# Substitutions in a minibinder against an Enterobacterales response regulator

The target was a response regulator from Enterobacterales, possibly a single domain of it.

Target sequence: MNILLIEDETTKARKIINCLMESSEDNVIHTAKSVTSGIDAIHSDSFDLILLDMSLPTFDISKDEYGGKPQGFGGKEILREMLNYEMVTPVIVITAYEAFSENGDAGKVKEQTFNEIKEELELDYPTFYRGIVKYETIFNEWQNQLKTLIKLAE

Starting minibinder: MTLLEFAEELAKEYSNYPSVRIHVREPTKKKKEGFALVYVTKPGSEYPKYISIKAKRNPEDGSQEWTVFDPENRTKKYKVKGDKVEVIER

The predicted pose of the binder on its target:
Amino acid sequence: MNILLIEDETTKARKIINCLMESSEDNVIHTAKSVTSGIDAIHSDSFDLILLDMSLPTFDISKDEYGGKPQGFGGKEILREMLNYEMVTPVIVITAYEAFSENGDAGKVKEQTFNEIKEELELDYPTFYRGIVKYETIFNEWQNQLKTLIKLAE
Amino acid sequence: MTLLEFAEELAKEYSNYPSVRIHVREPTKKKKEGFALVYVTKPGSEYPKYISIKAKRNPEDGSQEWTVFDPENRTKKYKVKGDKVEVIER
């Protein structure tokens, strides 16, 4: 499969790539590390599957200054772009649970639960959204969940 | 008129906003599809609004068709020939 992985964290990206290559050596994986480069990629090539992180910077860091701070839901801009361009490439979201809790250091309700995100994605993007996986560093159950979702999206 | 010049003209509507950024991939003879992203941040907002402009180049005469996706406005299409820009379909 030609797979686009949109993920800015190197360690997480490497683990996802290793999981995909273990699943099939025929997988070809392209990576993008920001909203802008992710949008560049979806316009430049045809992919069979998109793996998307929600927390993404607006620009790759080396573009200019370091002006593109990570947006807690930067990945939604990619989903909106796909919706506007009527793209149908399957999308699986892979997100870390701590990414939602780190924005709550003011003690405010900035937290969106995993289930709330799942329901929103199902409601807003049914034509190409194919599921969400909670990424964890210690346990590897997310790998089995990812492999299951990939098989269902085929 | 180029897609960059059009995006810059569009961005002038937001000249009193604290932040406006533009990203462009021009269509060419070799790659007939291009796009632009205009990132605008309203006063008091933490996150930008993304306006996306889809561009297709006609290889026969180099004219272009631009489609503007603005989350706050209706989608608009433009036909572009040289310096002439005409609104088509809404």

Every structure and effect described here was computed, not measured.

## Round 1: S45→A

S45→A came out ahead in the prediction and became the reference. The binder's loop serine had no stable contact, whereas alanine grazed target N103, and binder Y47 gained a backbone hydrogen bond to that residue. The small methyl group may have helped the loop settle against the target.

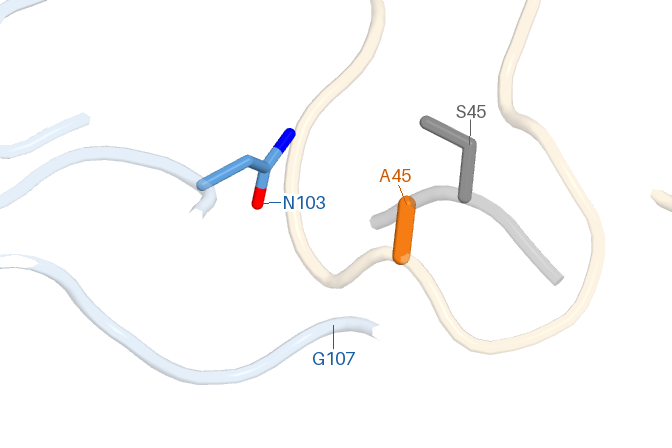
S45→A near target N103 and G107, with the old side chain gray, the new one orange and target residues blue. Each close-up shows one of several predicted models, with close polar atoms joined by dashes; the text goes by what most predictions agree on, which may be fewer bonds.

## Round 2: S15→K/F35→Y

S15→K/F35→Y finished level with the reference and was not kept. Binder loop position 15 stayed clear of the target. On strand 2, the new hydroxyl at 35 hydrogen-bonded to target D40, but the ring left target I39. Binder Y50 also lost I39, and binder I53 its backbone bond to target Y85, so gains and losses may have cancelled.

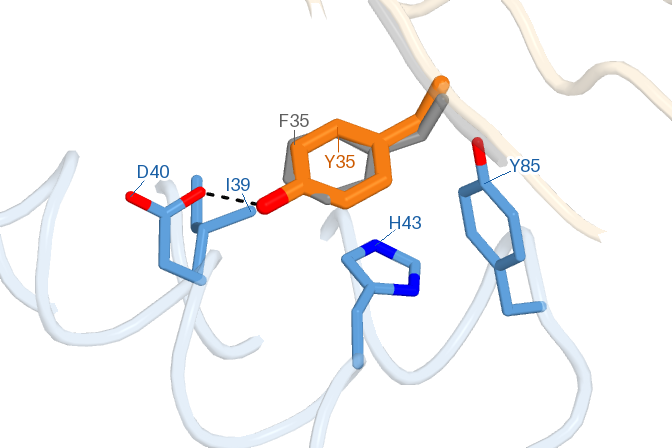
F35→Y with target I39, D40, H43 and Y85.

## Round 3: E46→I/F69→R

E46→I/F69→R fell far behind, with no reliably predicted binding arrangement. In the reference, binder loop residue E46 formed a salt bridge with target K69, and F69 on binder strand 4 lay against target N84 and Y85. Losing either the charge or the aromatic ring could have been responsible.

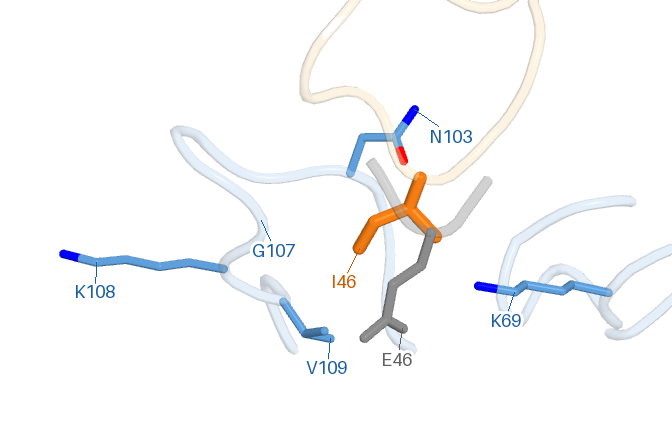
E46→I with target K69, N103 and V109.

## Round 4: Y50→Q/F69→L

Y50→Q/F69→L also came out far behind, and the complex could not be modelled with confidence. Y50, on binder strand 3, had rested against target I39 and E77 and hydrogen-bonded to E77 and E81. Both substitutions replaced rings with smaller side chains, plausibly leaving the target's helices poorly covered.

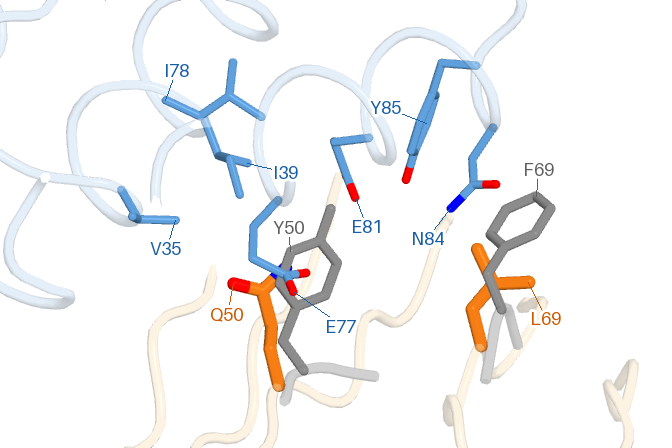
Y50→Q/F69→L with target I39, E77, E81, N84 and Y85.

## Round 5: R21→Y/H23→S

The prediction put R21→Y/H23→S far behind and left its placement uncertain. On binder strand 1, R21 had lain against target F59 and paired with E65, while H23 covered target T36. Tyrosine lacks the charge and serine the reach, though their effects could not be separated.

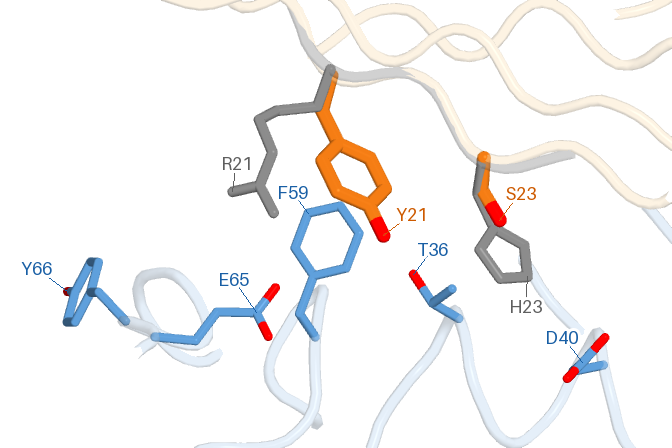
R21→Y/H23→S laid onto the earlier design's pose, with target T36, D40, F59 and E65.

## Round 6: L37→F/K54→R

L37→F/K54→R trailed by a wide margin, without a dependable model of the complex. L37, on binder strand 2, had made a hydrophobic contact with target I39, and K54 on strand 3 had lain along target Y85. Both replacements were larger, so crowding was one possible cause.

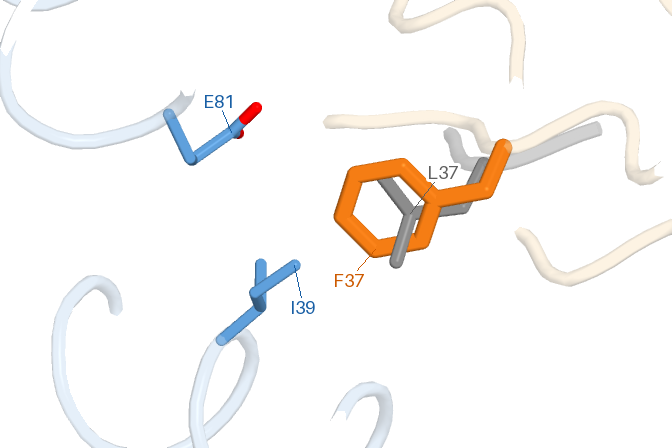
L37→F with target I39 and E81.

## Round 7: Y47→Q/Y50→K

Y47→Q/Y50→K landed far behind, again with no trustworthy placement. Binder loop residue Y47 had spread across target K69, P70, Q71 and N103, while binder Y50 covered target I39 and E77. Flexible polar side chains probably replaced these broad surfaces poorly, even with lysine near acidic residues.

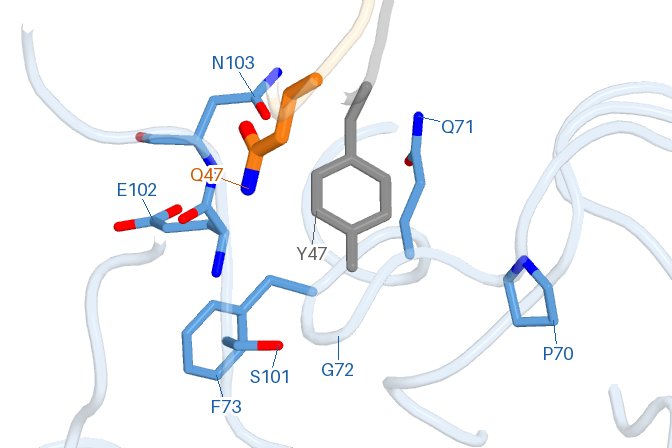
Y47→Q laid onto the earlier design's pose, with target P70, Q71, G72 and N103.

## Round 8: T75→P

T75→P left the prediction essentially unchanged and was not retained. Neither side chain at this binder loop position engaged the target, and the loop apparently tolerated proline's rigidity.

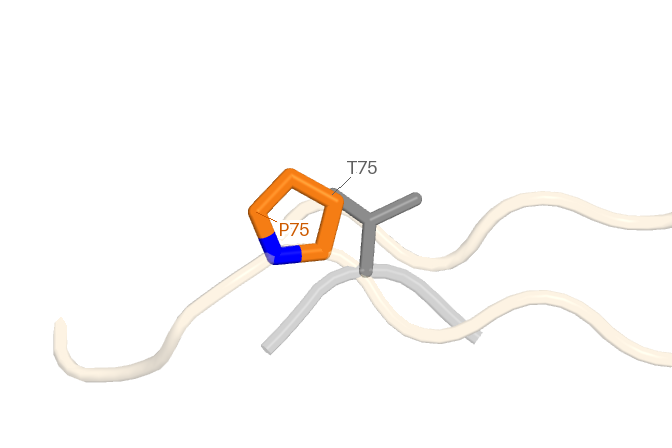
T75→P, with no target residue close enough to be drawn.

## Round 9: R21→L

R21→L came out behind the reference. Leucine preserved the binder's contact with target F59 but lost the salt bridge to target E65. This suggested that arginine's charge or length contributed something beyond hydrophobic contact.

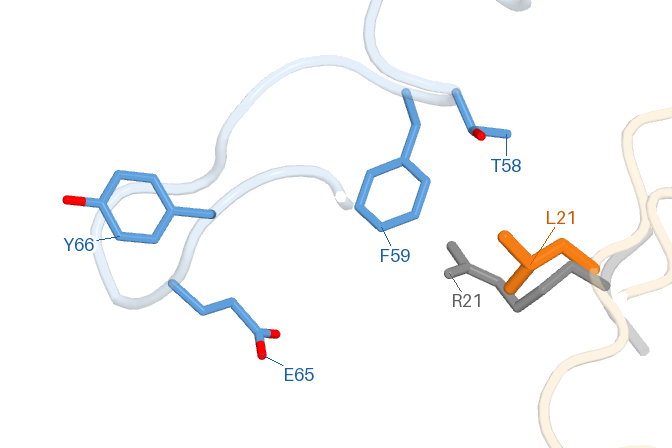
R21→L with target T58, F59, E65 and Y66.

## Round 10: P48→H/I53→M

P48→H/I53→M dropped far behind and could not be placed confidently. Binder loop residue P48 had only skimmed target T58, Q71, E77 and N103, and I53 on strand 3 bonded to target Y85 through its backbone. These contacts did not explain the loss; altered loop or strand geometry may have contributed.

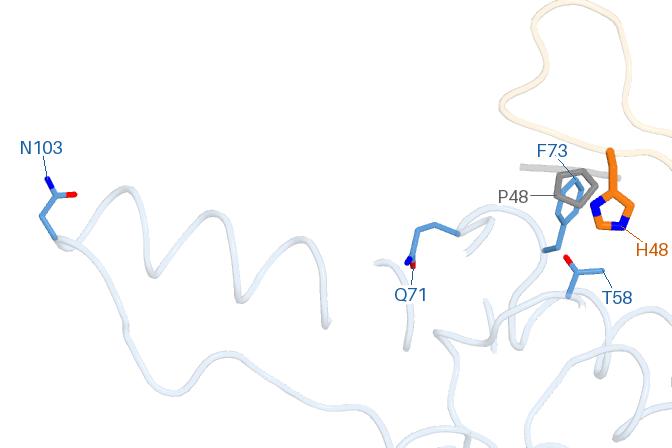
P48→H with target T58, Q71, F73 and N103.

## Round 11: F35→Y/Y50→M

F35→Y/Y50→M came out far ahead in the prediction and became the reference. Binder Y35 hydrogen-bonded to target D40, while M50 kept the contacts with target I39 and E77 without tyrosine's hydrogen bonds. Binder H23 reached target F59 and binder Y47 reached target G72 and S101, although the hydrogen bonds from strand 3 to target Y85 disappeared.

Since F35→Y had brought no gain alongside S15→K, the flexible methionine may have let the binder seat better. It was never tested alone, however, so the credit belonged to the pair.

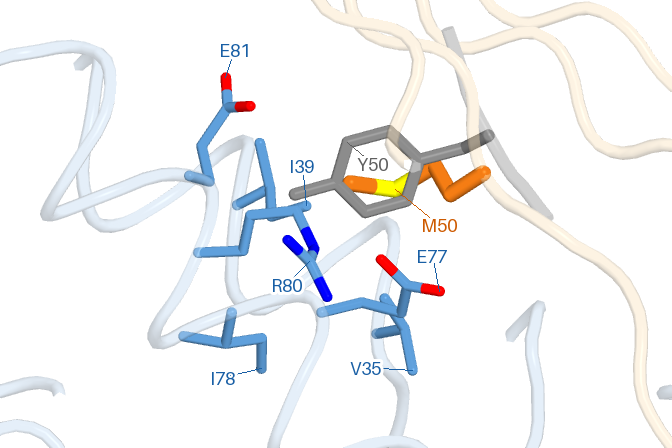
Y50→M with target V35, I39, E77 and E81.

## Round 12: Y47→F

Y47→F tied with the reference and was set aside. Phenylalanine lost touch with target G72 and S101, including a hydrogen bond to the S101 backbone, but still met Q71, E102 and N103. The hydroxyl therefore appeared dispensable.

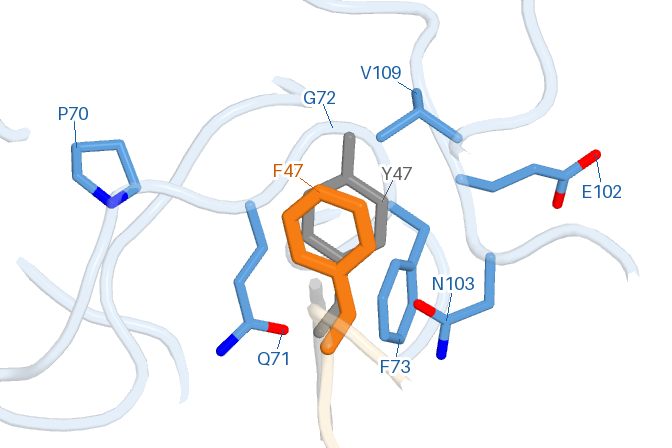
Y47→F with target Q71, G72, E102 and N103.

## Round 13: L37→I/S52→T

L37→I/S52→T ended far behind. Binder I37 still met target I39, but T52 on strand 3 only brushed target E81, to which serine had hydrogen-bonded. Binder H23 and Y47 also lost the contacts gained in round 11. Both new side chains branch close to the backbone, and either may have shifted the sheet on the target.

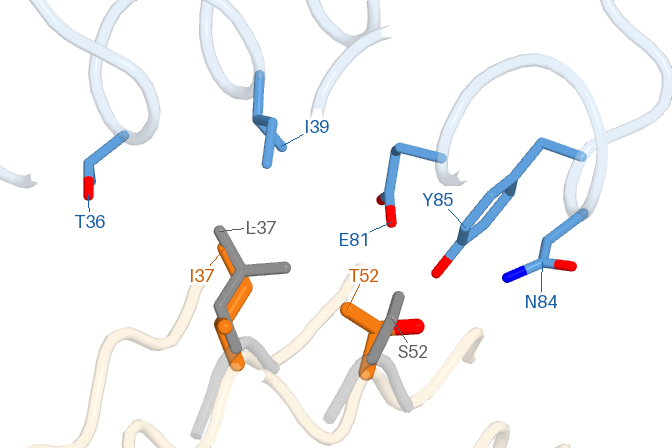
L37→I/S52→T with target T36, I39, E81 and N84.

## Round 14: M50→F

With M50→F, the design came out far behind. The ring touched target E81 as well as I39 and E77, but binder H23 lost target F59 and binder P71 lost target R80. A rigid ring seemingly fitted here less well than methionine, consistent with the gain when tyrosine was replaced.

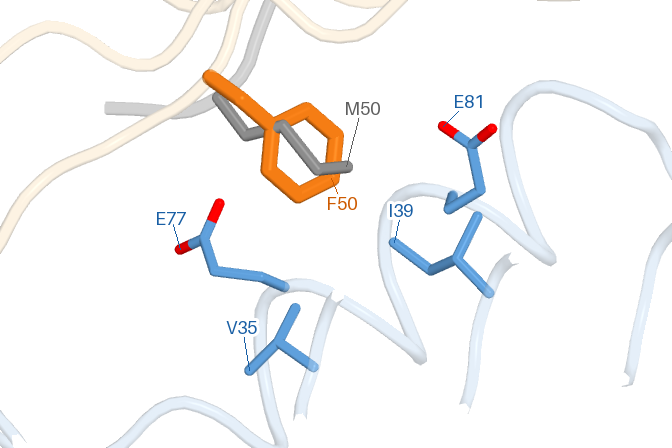
M50→F with target V35, I39, E77 and E81.

## Round 15: R25→V/Y39→F

R25→V/Y39→F neither gained nor lost ground, and the reference stood. On binder strand 1, valine gave up arginine's salt bridge with target D40. On strand 2, F39 lost the hydrogen bond to target T36 but stayed against T58 and F59 and added V35. Neither polar interaction seemed essential, though opposing effects remained possible.

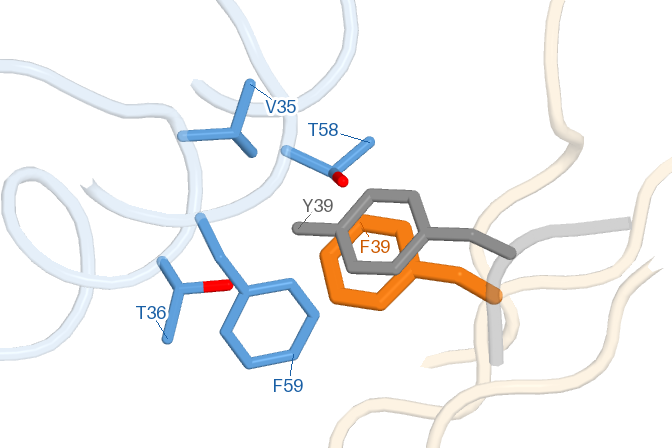
Y39→F with target V35, T36, T58 and F59.

## Round 16: R25→V/Y35→H

R25→V/Y35→H moved ahead in the prediction and became the reference. Binder V25 made only glancing contact with target D40, while H35 kept the hydrogen bond to D40 and lay against both it and target H43. The compact imidazole may have fitted better once the long arginine was gone, but neither substitution was isolated.

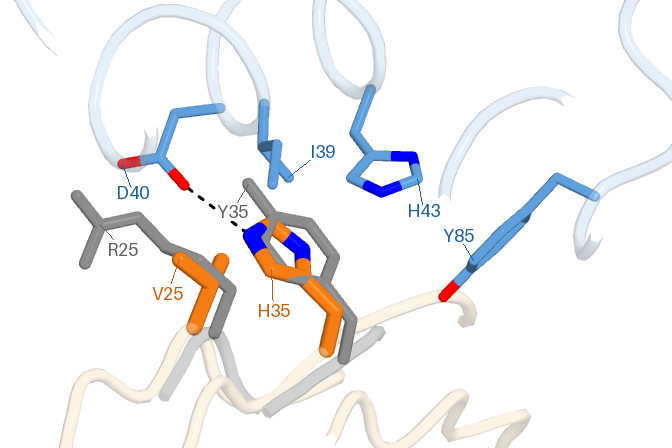
R25→V/Y35→H with target I39, D40, H43 and Y85.

## Round 17: S52→A/F69→M

S52→A/F69→M finished far behind, with no credible binding arrangement. Alanine removed the binder hydroxyl that had bonded to target E81, and methionine replaced the ring against target N84. Every change at either position had accompanied a large loss, but always with a second substitution.

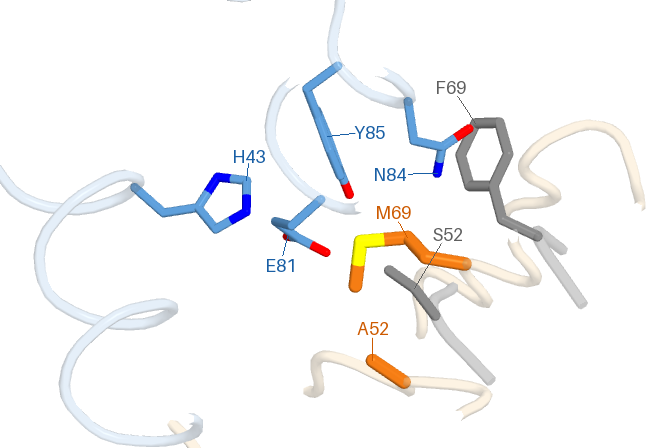
S52→A/F69→M with target H43, E81, N84 and Y85.

## Round 18: Y39→E/A45→K

Y39→E/A45→K was far behind as well, and its position on the target was unresolved. Glutamate replaced the binder ring that had covered target T58 and F59, while lysine replaced an alanine lying just beside target N103 and G107. A charge against a hydrophobic patch or bulk in a tight loop could have been the cause.

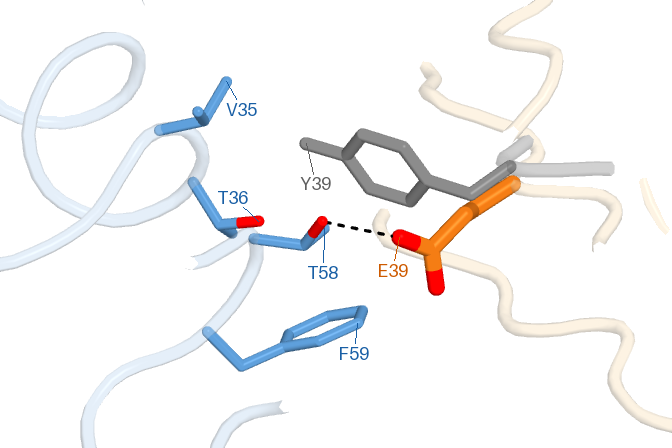
Y39→E with target V35, T36, T58 and F59.

## The final design

The best design was that of round 16, carrying R25→V/F35→H/S45→A/Y50→M. It came out far ahead of the start, with a confidently predicted interface.

Final sequence: MTLLEFAEELAKEYSNYPSVRIHVVEPTKKKKEGHALVYVTKPGAEYPKMISIKAKRNPEDGSQEWTVFDPENRTKKYKVKGDKVEVIER

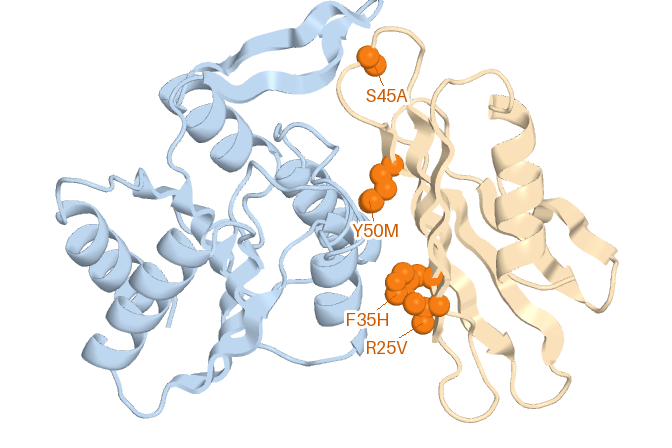
The final complex, with the target pale blue, the binder pale orange and side chains that differ from the start as orange spheres.

## What the target wants from a binder

Against the target's helices, the predictions favored a flexible hydrophobic side chain at binder position 50, where methionine covered target I39 and E77, with binder L37 alongside. Target D40 was best served by hydrogen bonds from binder H23 and H35, with valine at 25. Binder S52 bonded to target E81, while binder K54 and F69 covered target Y85 and N84; the evidence for keeping these three and L37 came only from paired substitutions.

Toward the target's loops, the predictions favored aromatic rings at binder 39, against target T58 and F59, and at binder 47, against target Q71 and N103, with the hydroxyls apparently optional. Arginine was preferred to leucine at binder 21, and alanine to serine at 45.

The clearest thing to avoid was phenylalanine at binder 50. More tentatively, the predictions disfavored polar or charged replacements for the interface rings, extra bulk or branching at binder 37 and 52, and changes to binder E46 or P48.